# Substitutions in a nanobody against a Methylobacterium STAS domain protein

The surface covered by the binder, a nanobody (VHH), spanned helices, a strand and the C-terminal loops of a STAS domain-containing protein from Methylobacterium. All structures and outcomes described here were computed, and none was measured experimentally.

Target sequence: MSKSRTLRMPAQCDLRSVQQLRDEMLAAFGGDSPVTLDCTAVERADVAFVQLVLAAERSAARRGATLTLTNRTTGLDIAFRRAGLDPSAPPTPVL

Starting nanobody sequence: QVQLVESGGGLVQPGGSLRLSCAASGFIGRLVDVGWYRQAPGKQRELVARFIVLGGIEYADSVKGRFTISGDNAKNTVYLQMNSLKPEDTAVYYCNAHFLYSGPYLTFLPYWGQGTQVTVSS

A model of the two together, with the target as the first chain:
Amino acid sequence: MSKSRTLRMPAQCDLRSVQQLRDEMLAAFGGDSPVTLDCTAVERADVAFVQLVLAAERSAARRGATLTLTNRTTGLDIAFRRAGLDPSAPPTPVL
Amino acid sequence: QVQLVESGGGLVQPGGSLRLSCAASGFIGRLVDVGWYRQAPGKQRELVARFIVLGGIEYADSVKGRFTISGDNAKNTVYLQMNSLKPEDTAVYYCNAHFLYSGPYLTFLPYWGQGTQVTVSS
Repeated sequence: MSKSRTLRMPAQCDLRSVQQLRDEMLAAFGGDSPVTLDCTAVERADVAFVQLVLAAERSAARRGATLTLTNRTTGLDIAFRRAGLDPSAPPTPVL
Repeated sequence: QVQLVESGGGLVQPGGSLRLSCAASGFIGRLVDVGWYRQAPGKQRELVARFIVLGGIEYADSVKGRFTISGDNAKNTVYLQMNSLKPEDTAVYYCNAHFLYSGPYLTFLPYWGQGTQVTVSS
């Protein structure tokens, strides 16, 4: 039976921490278990962290598992905006 | 409701070419990953080519140099140009896209197309 896992993200989610976070996420992605990233503590994030999240989502989706980021912070939203993935921008269907 | 519609499949002789299209409509969010997978009878679905926002383009080894993924953002369409086709390329080709939805949480939503058949035979 799959069980969900919650990983708590540190205050600093940037280039220096992403290698350790990558290792922790790989350990947590066993089987088809859903993973939640608890972002309550995140104060700073950068594009390297966004890239890590996108890679983790692809890995989870390949296994049929979901990846969700909860407890959004301003720092997290700024990082996603700087990566060209502004989470507050409205959807823009074409045609 | 997001829909992905593939087209451009068909029957082609070895060495021939096809161009597949995947048109997306009904977006709710930001595109983060889009690409092509294929599934031959009795086999598992495998990656063919994908474009990853911030990560570039990835191809399966078996198609490198023969297949090219490209896109037209104005038409919300992604393409797979398939050259030098071989019988082992015979499969149903699926478009897959992942969107980032911004609600109370940041949620990733994957979508699949219906598939288009590609058959490479004499």

Residues are numbered sequentially along each chain, not by an antibody scheme. Every substitution was in the binder, and each variant was built from and compared with the current lead, the best design up to that point.

## 1. Position 105

Changing tyrosine 105 to aspartate in CDR3 was favored by the calculation, and the variant became the current lead. Both side chains lay against target Thr68 and Thr70, but aspartate added a hydrogen bond to the backbone of target Asn71. Binder Phe108 also gained side-chain contact and a backbone hydrogen bond with target Leu67, while binder Ser102 lost its bond to target Arg72. A polar, nonaromatic residue may have fitted better beside the threonines.

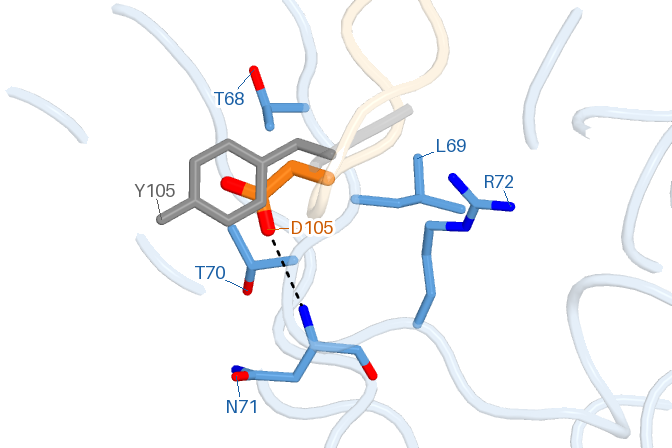
Tyrosine 105 to aspartate near target Thr68, Thr70 and Asn71, with the old side chain in gray, the new one in orange and target residues in blue. These views use one predicted model apiece and draw its polar contacts as dashes; the discussion ignores those that don't recur across predictions.

## 2. Position 51

Phenylalanine 51 to methionine, in CDR2, left the prediction essentially unchanged and was not kept. The ring had only grazed target Val94, and methionine made no consistent contact, so little appeared to be at stake.

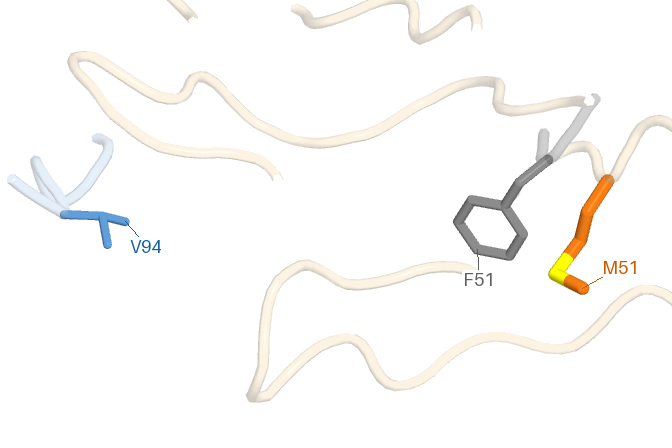
Phenylalanine 51 to methionine, shown with target Val94.

## 3. Position 105

The calculation disfavored aspartate 105 to phenylalanine. The ring still met target Thr68 and Thr70 but could not hydrogen-bond to target Asn71. Like tyrosine, it fared worse than aspartate, suggesting that an aromatic group suited this polar patch poorly.

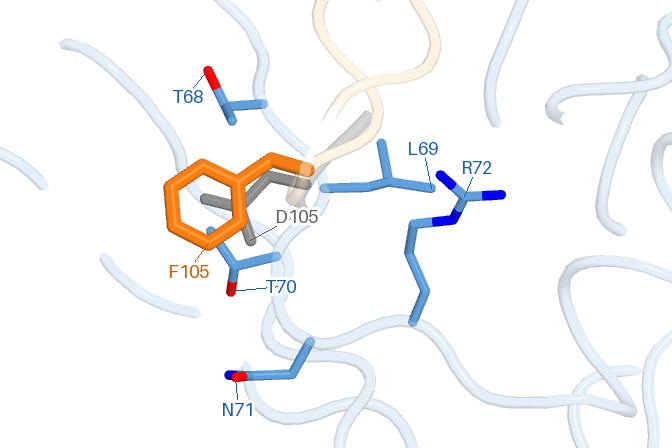
Aspartate 105 to phenylalanine beside target Thr68, Thr70 and Asn71.

## 4. Position 110

Proline 110 to leucine, in CDR3, was expected to hurt binding severely. Leucine made fuller contact with target Ala61 than proline had, but binder Ile52 lost contact with target Arg58, and binder Phe108 no longer rested against target Leu67. Proline restricts the backbone, so it may have served mainly to hold the loop in shape.

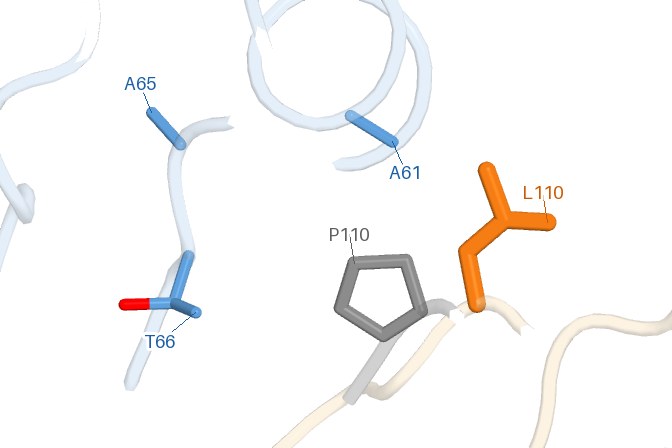
Proline 110 to leucine near target Ala61, Ala65 and Thr66.

## 5. Position 102

Serine 102 to leucine, also in CDR3, was disfavored by the calculation. Leucine stayed against target Pro87 but lacked the hydroxyl to bond with its backbone. The backbone bond between binder Phe108 and target Leu67 disappeared too, as did contact between binder Asn73 and target Pro93. The small polar serine probably helped to position the loop.

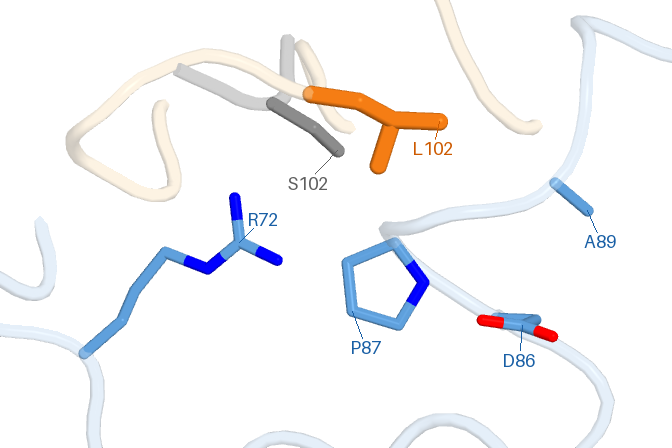
Serine 102 to leucine near target Arg72 and Pro87.

## 6. Positions 31, 52 and 108

A variant combining leucine 31 to phenylalanine, isoleucine 52 to valine and phenylalanine 108 to asparagine was strongly disfavored, and no reliable binding arrangement was predicted. In the current lead, Leu31 had touched target Val94 and Leu95, and Ile52 had touched target Arg58. Phe108 had nestled among target Val53, Leu54, Glu57, Leu67 and Leu69. Placing polar asparagine in that largely hydrophobic site was a plausible cause, although no substitution was tested separately.

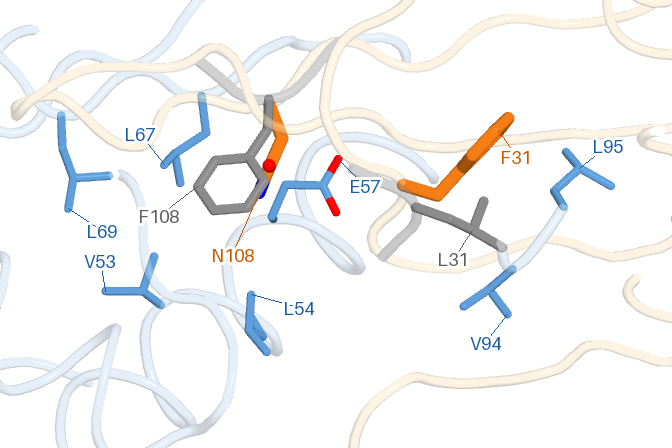
Phenylalanine 108 to asparagine and leucine 31 to phenylalanine, laid onto the earlier design's pose, with target Val53, Leu54, Leu67, Val94 and Leu95.

## 7. Positions 30, 98 and 102

Together, arginine 30 to alanine, histidine 98 to valine and serine 102 to alanine were expected to hurt binding. Arg30, in CDR1, had hydrogen-bonded to target Thr92 and the backbone of target Asp86, Ala89 and Pro90, whereas alanine only brushed that loop. Val98 kept contact with target Glu57 but lost histidine's hydrogen bond. Ala102 gave up the bond to target Pro87, though its backbone bonded to target Arg72.

New hydrophobic contacts from binder Leu54, Leu100 and Leu106 apparently did not compensate. The cost could not be assigned to any one substitution.

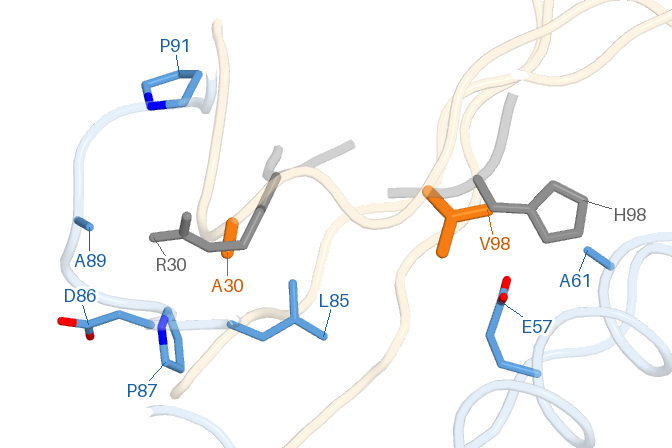
Arginine 30 to alanine and histidine 98 to valine, with target Glu57, Leu85, Asp86 and Ala89.

## 8. Position 31

The calculation favored leucine 31 to isoleucine in CDR1, making this variant the current lead. Leucine had rested against target Val94 and Leu95, while isoleucine only skimmed target Leu85 and Val94. These lighter contacts did not explain the gain.

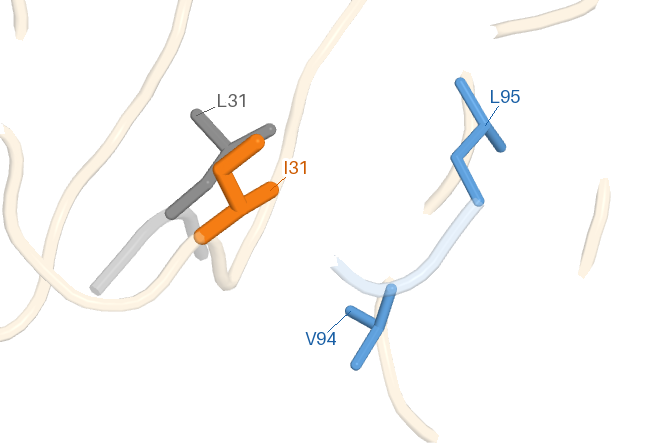
Leucine 31 to isoleucine beside target Val94 and Leu95.

## 9. Positions 32, 52 and 107

Valine 32 to threonine, isoleucine 52 to arginine and threonine 107 to isoleucine were jointly expected to help, and all three were carried into the current lead. Thr32, similar in shape to valine, preserved contact with target Leu54 and Leu85. Ile107, like the threonine before it, was only marginally in contact with target Leu67 and Thr68.

Arg52 lay against target Arg58 as isoleucine had, now bringing like charges together, and binder Asp33 gained a salt bridge to that same target arginine. The bridge may have offset the repulsion, but the source of the gain was not isolated.

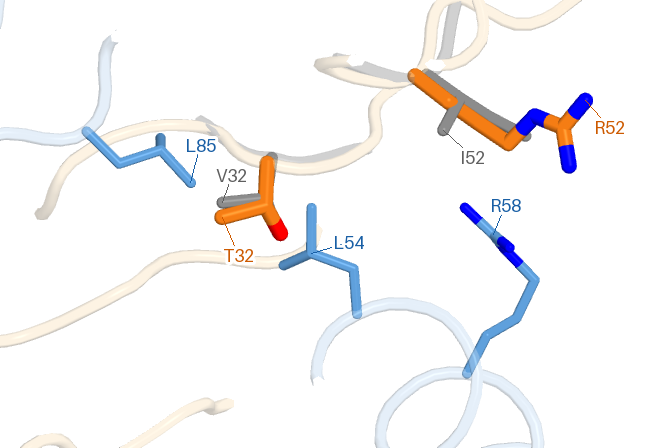
Valine 32 to threonine and isoleucine 52 to arginine, with target Leu54, Arg58 and Leu85.

## 10. Positions 50, 54 and 106

The combination of arginine 50 to tyrosine, leucine 54 to proline and leucine 106 to glutamine was heavily disfavored, leaving no dependable model of the complex. Arg50 had sat near the like-charged target Arg58. Binder Leu54 had covered target Val47, Val50, Gln51 and Ala83. Binder Leu106 had contacted target Leu69, Arg72, Phe80 and Pro87, with a backbone bond to Leu69. Removing both leucines probably stripped away important hydrophobic contact, though the individual effects remained unknown.

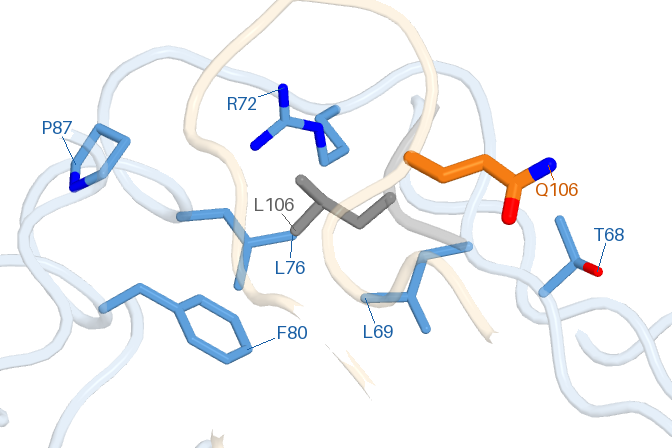
Leucine 106 to glutamine among target Leu69, Arg72, Phe80 and Pro87.

## 11. Position 32

Threonine 32 to aspartate, in CDR1, was expected to hurt binding greatly. Aspartate still contacted target Leu54 and Leu85 and gained a backbone hydrogen bond to target Arg58, but its negative charge lay close to target Glu57. Repulsion, and the cost of placing a charge against leucines, likely outweighed that bond and new contacts from binder Val53 and Leu54. Uncharged valine and threonine had both been accommodated here.

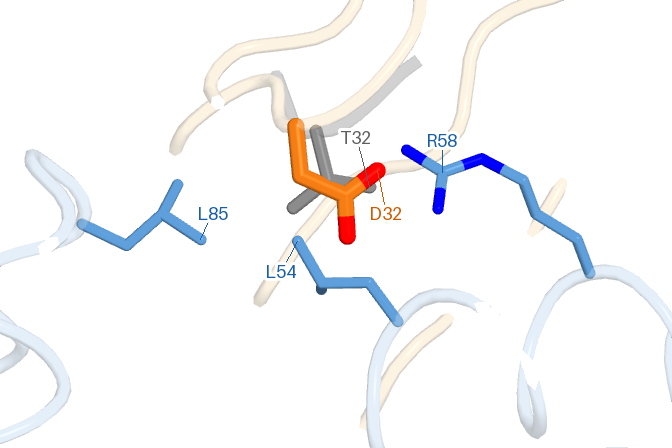
Threonine 32 to aspartate near target Leu54, Arg58 and Leu85.

## 12. Position 33

The calculation was indifferent to aspartate 33 to tyrosine, and the current lead was retained. The salt bridge to target Arg58 gave way to contact between tyrosine and that arginine, while binder Val78 reached target Leu95. The bridge therefore seemed replaceable, perhaps because aromatic rings also pair well with arginine.

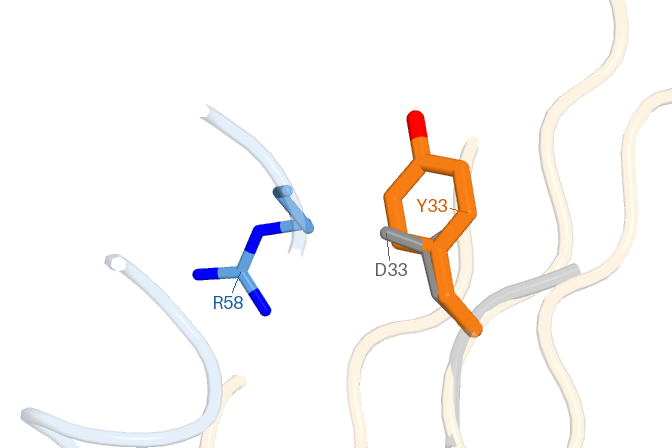
Aspartate 33 to tyrosine beside target Arg58.

## 13. Position 28

Isoleucine 28 to phenylalanine, in CDR1, was expected neither to help nor to hurt, and was not adopted. Both residues made only glancing contact with target Pro91, consistent with a peripheral position. A new hydrogen bond from binder Asn73 to the backbone of target Val94 brought no evident benefit.

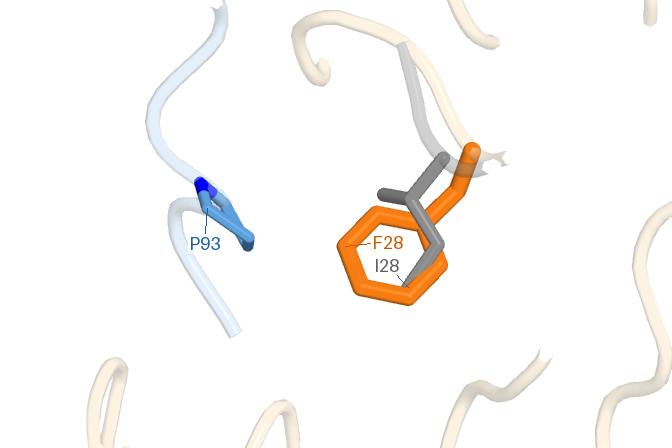
Isoleucine 28 to phenylalanine, shown with target Pro93.

## 14. Position 30

Arginine 30 to tyrosine was disfavored by the calculation. Tyrosine lay along target Leu85, Asp86 and Pro91 and kept the bond to the Asp86 backbone, but those to target Ala89 and Pro90 were lost. Binder Leu106 also lost contact with target Pro87. Arginine can donate hydrogen bonds to several backbone carbonyls at once, which probably suited this loop better than a lone hydroxyl.

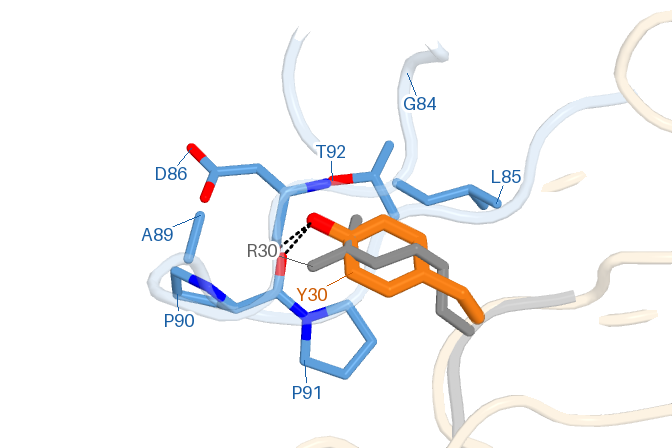
Arginine 30 to tyrosine against target Leu85, Asp86, Ala89, Pro90 and Pro91.

## 15. Positions 29, 30 and 52

Glycine 29 to serine, arginine 30 to serine and arginine 52 to alanine were together expected to hurt. Ser29 lost glycine's faint contact with target Pro91, Ser30 made none of arginine's hydrogen bonds, and Ala52 scarcely reached target Arg58. Binder residues 26 to 28 formed new contacts, including backbone bonds, with target Thr92 to Val94, apparently without making up the difference. The result agreed with a role for Arg30 but did not isolate it.

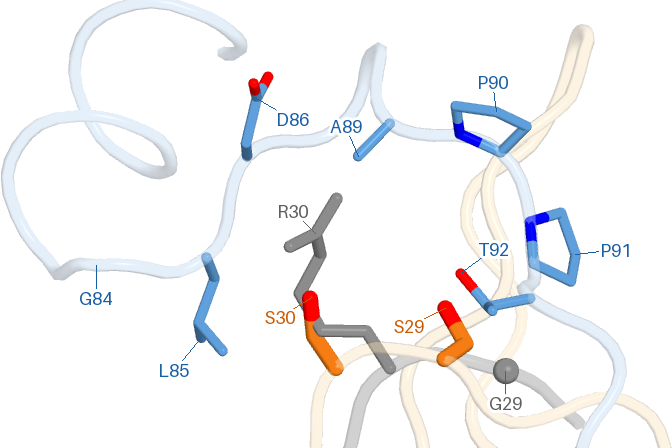
Arginine 30 to serine and glycine 29 to serine near target Leu85, Asp86 and Pro91.

## 16. Position 105

Aspartate 105 to glutamine made no appreciable difference to the calculation, so aspartate stayed. Both contacted target Thr68 and Thr70, and the earlier bond to target Asn71 was already absent from the current lead. Across the residues tried here, a polar, nonaromatic side chain appeared to matter more than negative charge.

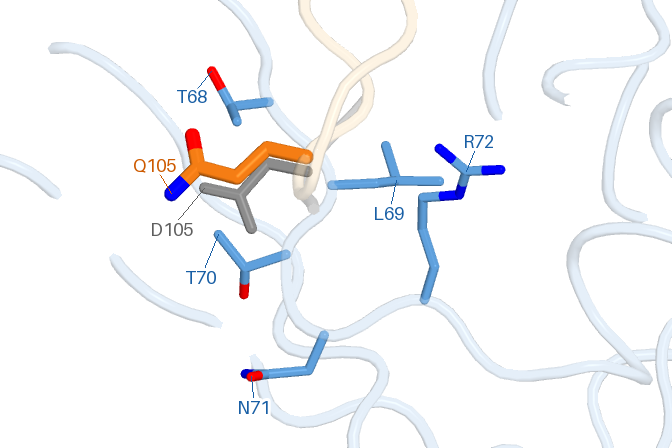
Aspartate 105 to glutamine beside target Thr68 and Thr70.

## The resulting design

The best design overall was variant 9, which carried Ile31, Thr32, Arg52, Asp105 and Ile107. The calculation strongly favored it over the starting nanobody and predicted its interface with confidence.

Final nanobody sequence: QVQLVESGGGLVQPGGSLRLSCAASGFIGRITDVGWYRQAPGKQRELVARFRVLGGIEYADSVKGRFTISGDNAKNTVYLQMNSLKPEDTAVYYCNAHFLYSGPDLIFLPYWGQGTQVTVSS

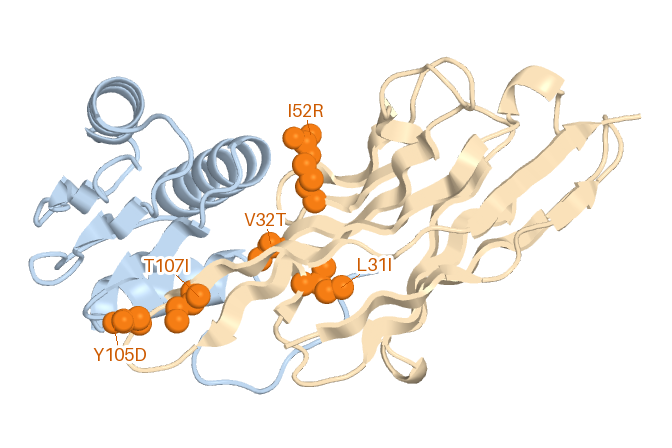
The final complex, with the target in pale blue, the binder in pale orange and side chains that differ from the start as orange spheres.

## What the predictions favored at this surface

The predictions favored hydrophobic anchors supported by hydrogen bonds to the target backbone. Binder Leu106 and Phe108 bonded to the strand at target Leu69 and Leu67 and, with binder Leu100, surrounded target Phe80. Binder Leu54 covered the helical patch at target Val47, Val50 and Ala83. Large nonpolar residues appeared to suit these positions, although 54, 106 and 108 were changed only in combinations and 100 was never varied.

Around these anchors, the calculation favored binder Arg30 for the backbone of the target's Asp86 to Pro90 loop, Ser102 for target Pro87, and Pro110, probably for loop shape. Binder position 105 did best with aspartate or glutamine, 31 with isoleucine, and 32 with a small uncharged residue. Binder positions 28, 33 and 51 each tolerated the alternative tried.

The predictions argued against aromatic rings at binder positions 30 and 105, leucine at 102 or 110, and a negative charge at 32 beside target Glu57. Added contact was not enough to improve a design when it came at the cost of existing hydrogen bonds or the fit of CDR3.